# Mutating a nanobody against Sphingomonas CheW

The target is the chemotaxis protein CheW from Sphingomonas, an adaptor that couples chemoreceptors to the kinase CheA.

Target sequence: MTALHLIVRIAGQQVALPAGPVDSVIRIDTISPVPCVPSHIAGLVALRSRVLTIVDCLDSLGLGRSLRTGVQCAVAVTIDGHRYGLLVDAVLDVVTIAEAPRPVDLALSPGWARAACGLVEHDGAALLLLDPAALVAGPAAA

Starting nanobody (VHH): DVQLQASGGGSVQAGGSLRLSCVASQNDFGDALMGWYRQVPGSQRERVALITEDWESYAGSVEGRFTISRDNAKNSIYLQMNNLKPEDSAVYYCRAFSKGDYWGQGTQVTVSS

Folding the sequences together gives this model.
Amino acid sequence: MTALHLIVRIAGQQVALPAGPVDSVIRIDTISPVPCVPSHIAGLVALRSRVLTIVDCLDSLGLGRSLRTGVQCAVAVTIDGHRYGLLVDAVLDVVTIAEAPRPVDLALSPGWARAACGLVEHDGAALLLLDPAALVAGPAAA
Amino acid sequence: DVQLQASGGGSVQAGGSLRLSCVASQNDFGDALMGWYRQVPGSQRERVALITEDWESYAGSVEGRFTISRDNAKNSIYLQMNNLKPEDSAVYYCRAFSKGDYWGQGTQVTVSS
């Protein structure tokens, strides 16, 4: 049972990510664009001799592209042996949430519905629990 | 397991400065998400600052006054606290998160008017 979660802000909302896949939180200045990738793939970043594929979580959720100005915050994750950086507005905390996530009983837009895998309680509020793999995968091709 | 030892607390008048230190007992400190939290009796611990090798952030109430830093060679993080206010009085705890969640024992900071 994984009890640790990262509390982050994406698209102005506080959401939870499971801590298990998380390697670190990183600062990104410059993203190297890559041609012919889905729009939610912002590009690549080289960090300490490692290359991360940067995911625009706003775009992955179908909410348009993030502004990529200034220093940006990303949650570094490993999914199926591949390294990604999930662009987030902020990392707010790391918390223990021992209760199992409950089913999502909210009407969600398609992007949120695809990425959300439950609801968790934190500080008296219900937060969507997002699946990092779904954020990486992005919306289905049209 | 990681063991964390926090130090550097004390009493200071408002407007003064203190520097907290936290030493980790174990290796590979560079990938850990670390930070400082504080707690006033009867309240939940609140985040003060977080740091990784490549990133740091602050609670709004301390931004511009506090600076978190790390020294990987010494397995340490620090909190430089400037322009201290009475509302900064609390027990300050360091924390390390990687594959586990580890807390130091805390160090008291008291700021008098």

The site consists mostly of β-strands, around CheW residues 23–27 and 91–96, with L4 and the loop residue R48 nearby. Numbering runs sequentially along each chain, not by an antibody scheme. All structures and binding effects here are computed estimates that experiments would have to confirm.

Initially, nanobody D31 and D54 form salt bridges with CheW R48, and nanobody E56 with CheW R27. In CDR2, T52 and W55 rest against CheW V25. Framework Y37 and R47 hydrogen-bond to CheW D93 and L92, while CDR3 covers CheW L4 and V94. Each variant is built on, and compared with, the best design so far, called the parent sequence.

## 1. R95→Y + K99→V

The predicted consequence of R95→Y + K99→V for complex formation is a large loss. In the parent sequence, R95 lies against CheW V94 and hydrogen-bonds to its backbone, while K99 has no stable contact. The variant cannot be placed reliably on the target. Losing the arginine is the likelier cause, though neither mutation is isolated.

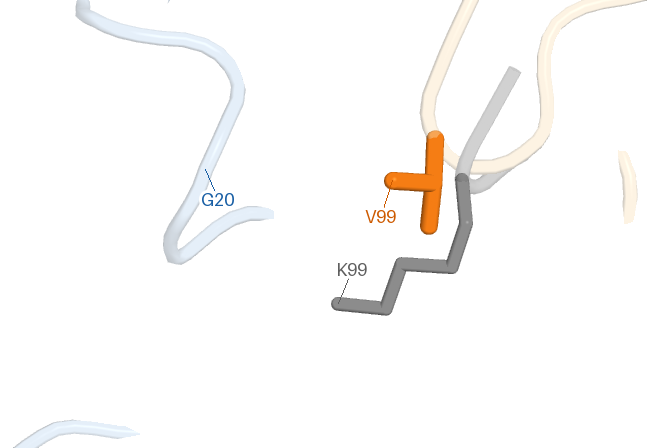
K99→V overlaid on the earlier pose near CheW G20, with the old side chain gray, the new one orange and the target blue. Only one of the repeated predictions is pictured each time, with dashes for its possible hydrogen bonds; the text follows the consensus of the predictions, so the two can differ.

## 2. L33→I

With L33→I, affinity is expected to rise sharply. Leucine only grazes CheW V94, whereas isoleucine packs against it. Branching closer to the backbone probably puts nonpolar surface where the valine can meet it. This variant becomes the parent sequence.

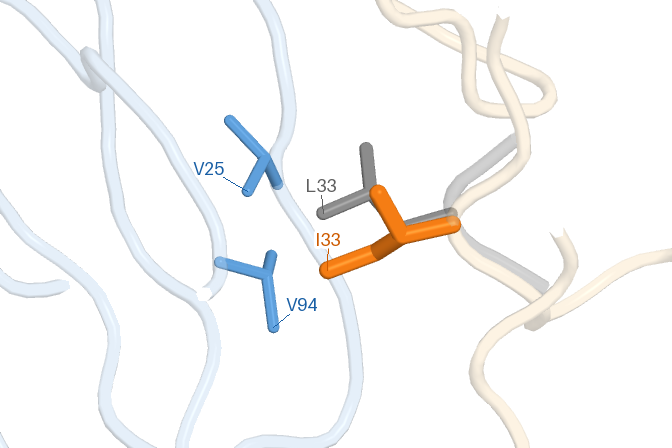
L33→I beside CheW V25 and V94.

## 3. L50→F + R95→K

Predicted affinity after L50→F + R95→K is greatly reduced. No dependable complex emerges. L50 had been in light contact with CheW L92 and D93, where a ring may not fit. Lysine keeps the charge of R95 but may not reproduce its bond to the CheW V94 backbone. Both mutations are dropped.

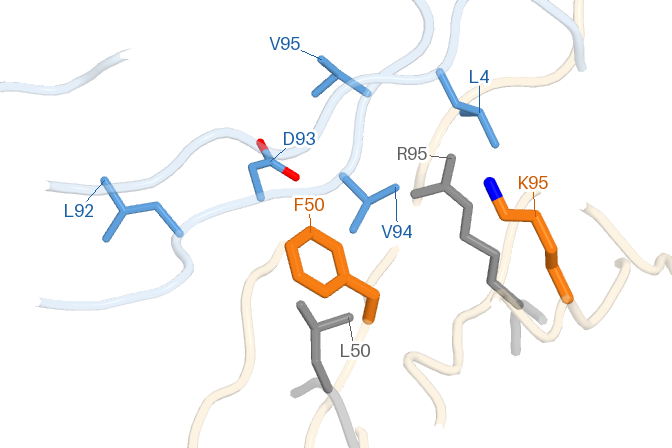
L50→F + R95→K with CheW L4 and L92–V95.

## 4. D54→N + S57→N

I'd call D54→N + S57→N a winner for predicted binding. Position 54 gives up its salt bridge to CheW R48 and packing against I26, but now both packs against and hydrogen-bonds with CheW R27. Where S57 merely brushed CheW V91, N57 bonds to its backbone. Amides can donate and accept hydrogen bonds, which may suit exposed strand backbone. Either mutation could be responsible, and both carry forward.

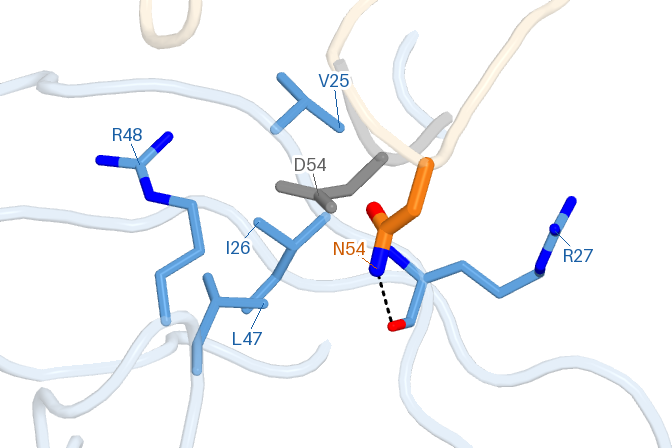
D54→N among CheW V25, I26, R27, L47 and R48.

## 5. K99→R

K99→R goes down as essentially no change from the parent sequence in modelled binding. Neither side chain holds a contact with CheW, so exchanging one positive residue for another probably matters little. K99 stays.

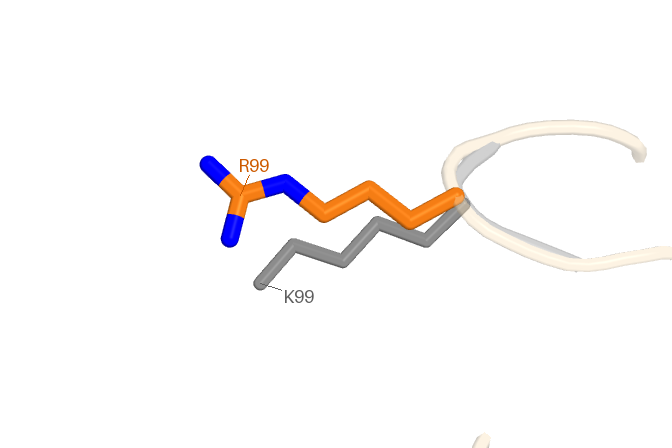
K99→R, with no CheW residue close enough to draw.

## 6. L50→W + N54→W

For complex formation, L50→W + N54→W means a large predicted loss. The variant has no trustworthy binding geometry to inspect. Tryptophan at 54 removes the amide that engaged CheW R27, and at 50 it may crowd CheW L92 and D93. Neither is kept.

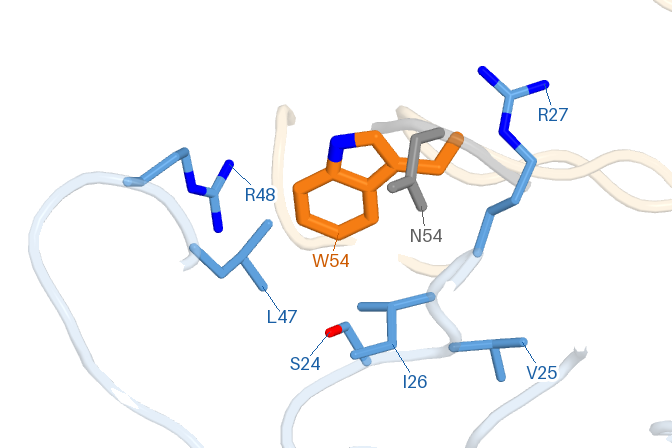
N54→W with CheW S24–R27, L47 and R48.

## 7. N54→Q

With N54→Q, affinity is expected to decrease. Glutamine lies against CheW I26 and L47 and loses asparagine's hydrogen bonds with CheW R27. Because the amide is retained, its reach seems to matter: one extra methylene may carry it past its partner. N54 stays.

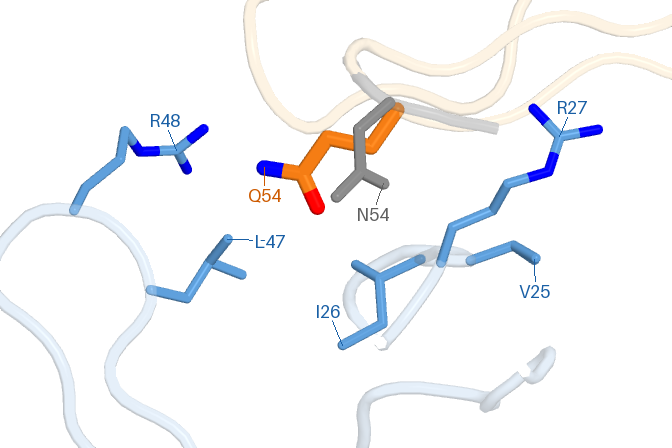
N54→Q with CheW V25–R27, L47 and R48.

## 8. L50→F + R95→L

Computed affinity after L50→F + R95→L is much lower. Again there is no reliable placement. A leucine side chain cannot hydrogen-bond to the CheW V94 backbone, but F50 is shared with variant 3 and could account for both results. The parent sequence stands.

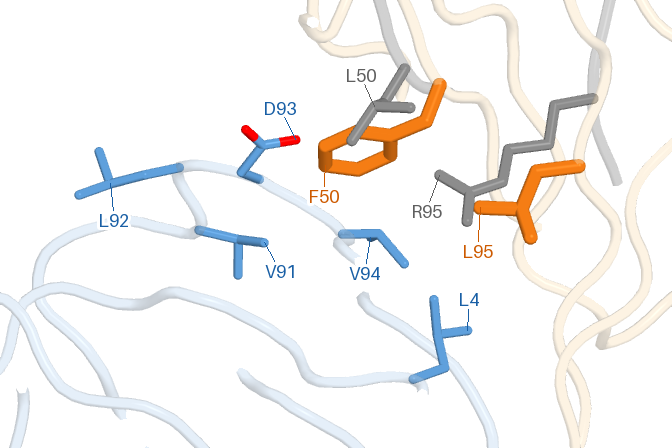
L50→F + R95→L with CheW L4 and V91–V94.

## 9. T52→D

I'd call T52→D a heavy loser for predicted binding. Aspartate keeps the hydrogen bond to the CheW V25 backbone, but its packing shifts from V25 to neighbouring S24. The backbone of nanobody D31 also loses its bond to CheW S24. Threonine's methyl group probably suits the valine, while a partly buried charge would be costly. T52 stays.

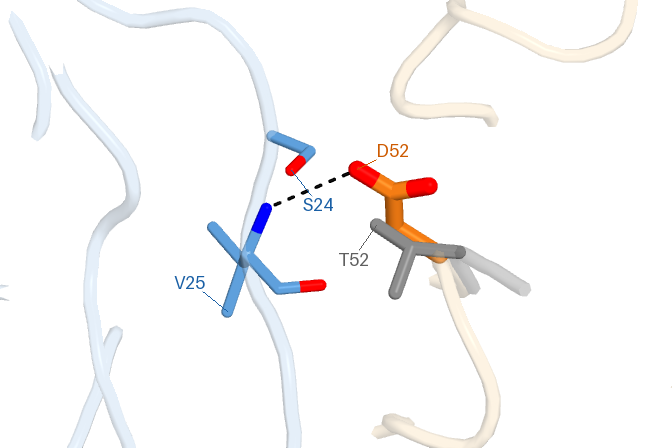
T52→D beside CheW S24 and V25.

## 10. A32→I + F97→V

A32→I + F97→V registers as an improvement on the parent sequence in modelled binding. A32 had no lasting contact, but I32 bonds through its backbone to CheW S24, as nanobody D31 ceases to. F97 packed against CheW L4 and A19, whereas V97 only skims CheW L4 and V94. An exchanged bond and lighter packing do not readily explain the gain. Both mutations carry forward, their contributions unresolved.

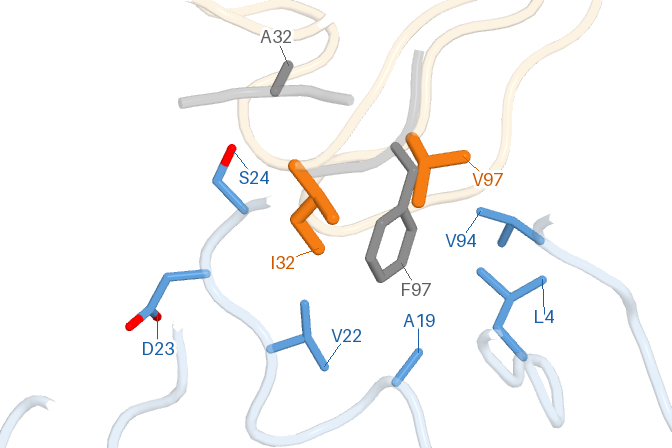
A32→I + F97→V with CheW L4, A19, V22–S24 and V94.

## 11. N57→H

The computed effect of N57→H on complex formation is a large loss. Histidine rests on CheW L92 instead of bonding to the CheW V91 backbone. Elsewhere, nanobody I32, T52 and E53 lose their polar links to CheW S24, V25 and R48, respectively. CDR1 gains contacts with CheW L6, V22 and V25, suggesting that the nanobody shifts into a less favorable position. N57 stays.

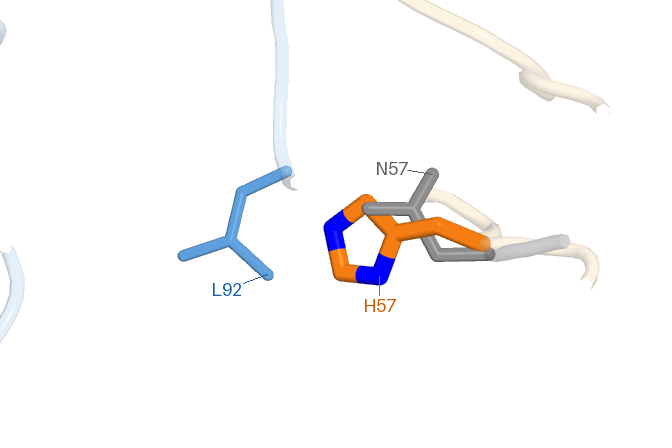
N57→H near CheW L92, with the old binder overlaid on the new pose.

## 12. D101→I

With D101→I, affinity is predicted to fall. Isoleucine keeps the contact with CheW L4 and adds CheW V95. Nanobody R95 trades packing against CheW V94 for a salt bridge with CheW D93, and nanobody V97 settles against that valine. Meanwhile, nanobody N57 loses its bond to CheW V91, and framework R47 its packing against CheW D93. These losses apparently outweigh the added contacts, and D101 stays.

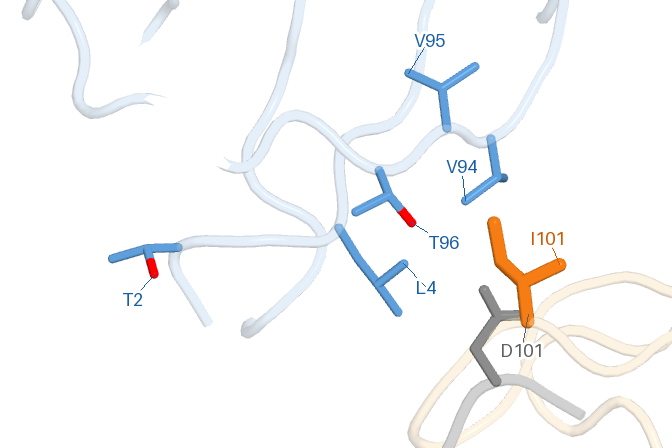
D101→I with CheW T2, L4 and V94–T96.

## 13. I32→T + R95→F

Modelled affinity after I32→T + R95→F is sharply reduced. T32 loses the bond to CheW S24. F95 still lies against CheW V94 but cannot bond to its backbone. Nanobody Y37 takes up such a bond while losing its packing against CheW D93. Either mutation may do the damage, and neither is kept.

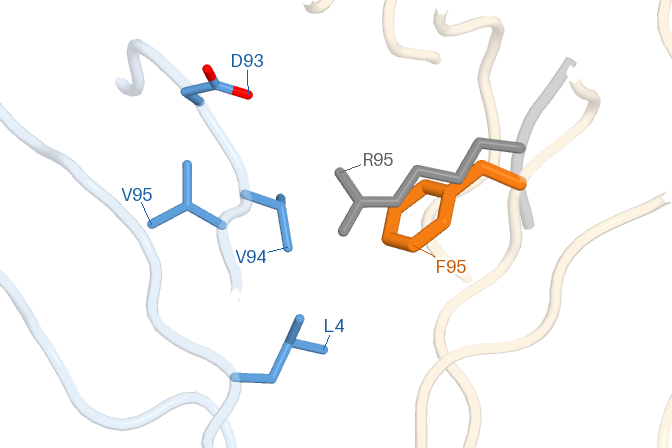
R95→F with CheW L4 and D93–V95.

## 14. D101→Y

I'd count D101→Y as a major setback for predicted binding. Tyrosine leaves CheW L4 and scarcely reaches CheW T96. Nanobody V97 again replaces R95 in packing against CheW V94, and nanobody I32 loses its bond to CheW S24. Together with variant 12, this suggests that aspartate helps position R95, perhaps through charge attraction. D101 is retained.

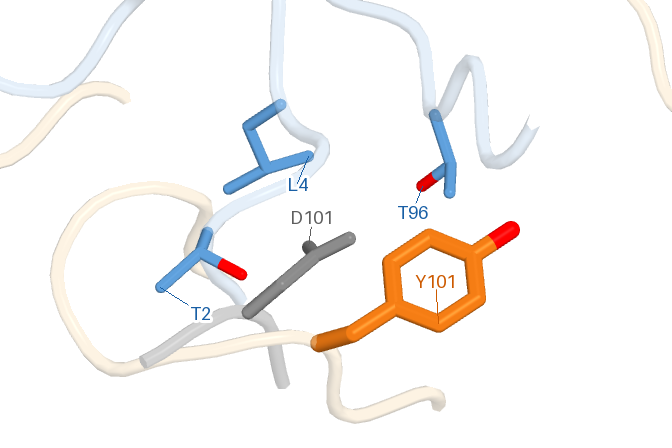
D101→Y with CheW T2, L4 and T96.

## 15. I32→F + L50→R

I32→F + L50→R goes down as a steep regression from the parent sequence in predicted binding. No convincing complex forms, so the cause is uncertain. Phenylalanine may be too bulky near CheW S24, and arginine may not fit at 50 despite the nearby negative charge of CheW D93. Both are dropped.

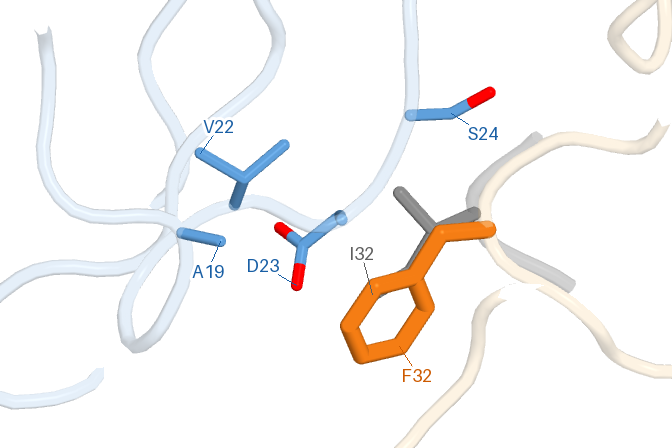
I32→F overlaid on the earlier pose, with CheW A19 and V22–S24.

## The resulting design

Variant 10 is the best overall, carrying A32→I + L33→I + D54→N + S57→N + F97→V. It is predicted to bind far better than the starting nanobody, with a confidently modelled interface.

Final sequence: DVQLQASGGGSVQAGGSLRLSCVASQNDFGDIIMGWYRQVPGSQRERVALITENWENYAGSVEGRFTISRDNAKNSIYLQMNNLKPEDSAVYYCRAVSKGDYWGQGTQVTVSS

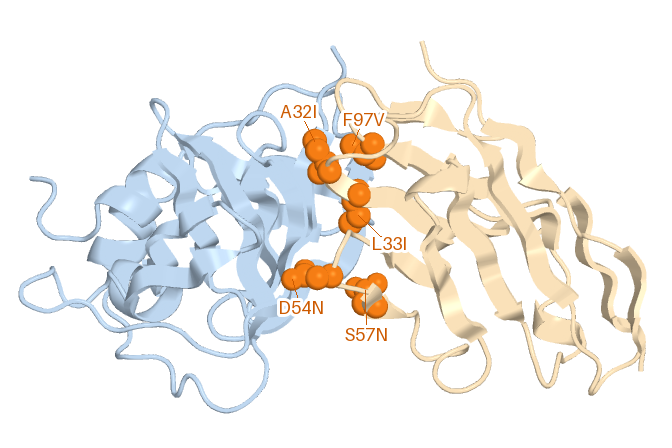
The final complex, with CheW pale blue, the nanobody pale orange and side chains that differ from the start as orange spheres.

## What CheW wants from a binder

The predictions favor hydrogen bonds to CheW's strand backbone, supported by compact nonpolar packing. Nanobody T52, N54, N57, R47 and R95 bond to the backbones of CheW V25, R27, V91, L92 and V94, respectively. Single mutations support threonine over aspartate at 52, asparagine over glutamine at 54, and asparagine over histidine at 57. Isoleucine at 33, against CheW V94, gives the clearest isolated gain, while I32 and V97 are favored as a pair.

The final model also uses aromatic W55 against CheW V25, I26, C73 and V91, Y37 against CheW D93, and acidic E53 against CheW R48, although no variant tests these positions.

The predictions argue against replacing nanobody D101 with a larger nonpolar or aromatic residue. They also favor keeping L50 and R95: every variant altering either fares far worse, though always with a second mutation present. New contacts are a poor trade in these models when they displace existing hydrogen bonds to the strands.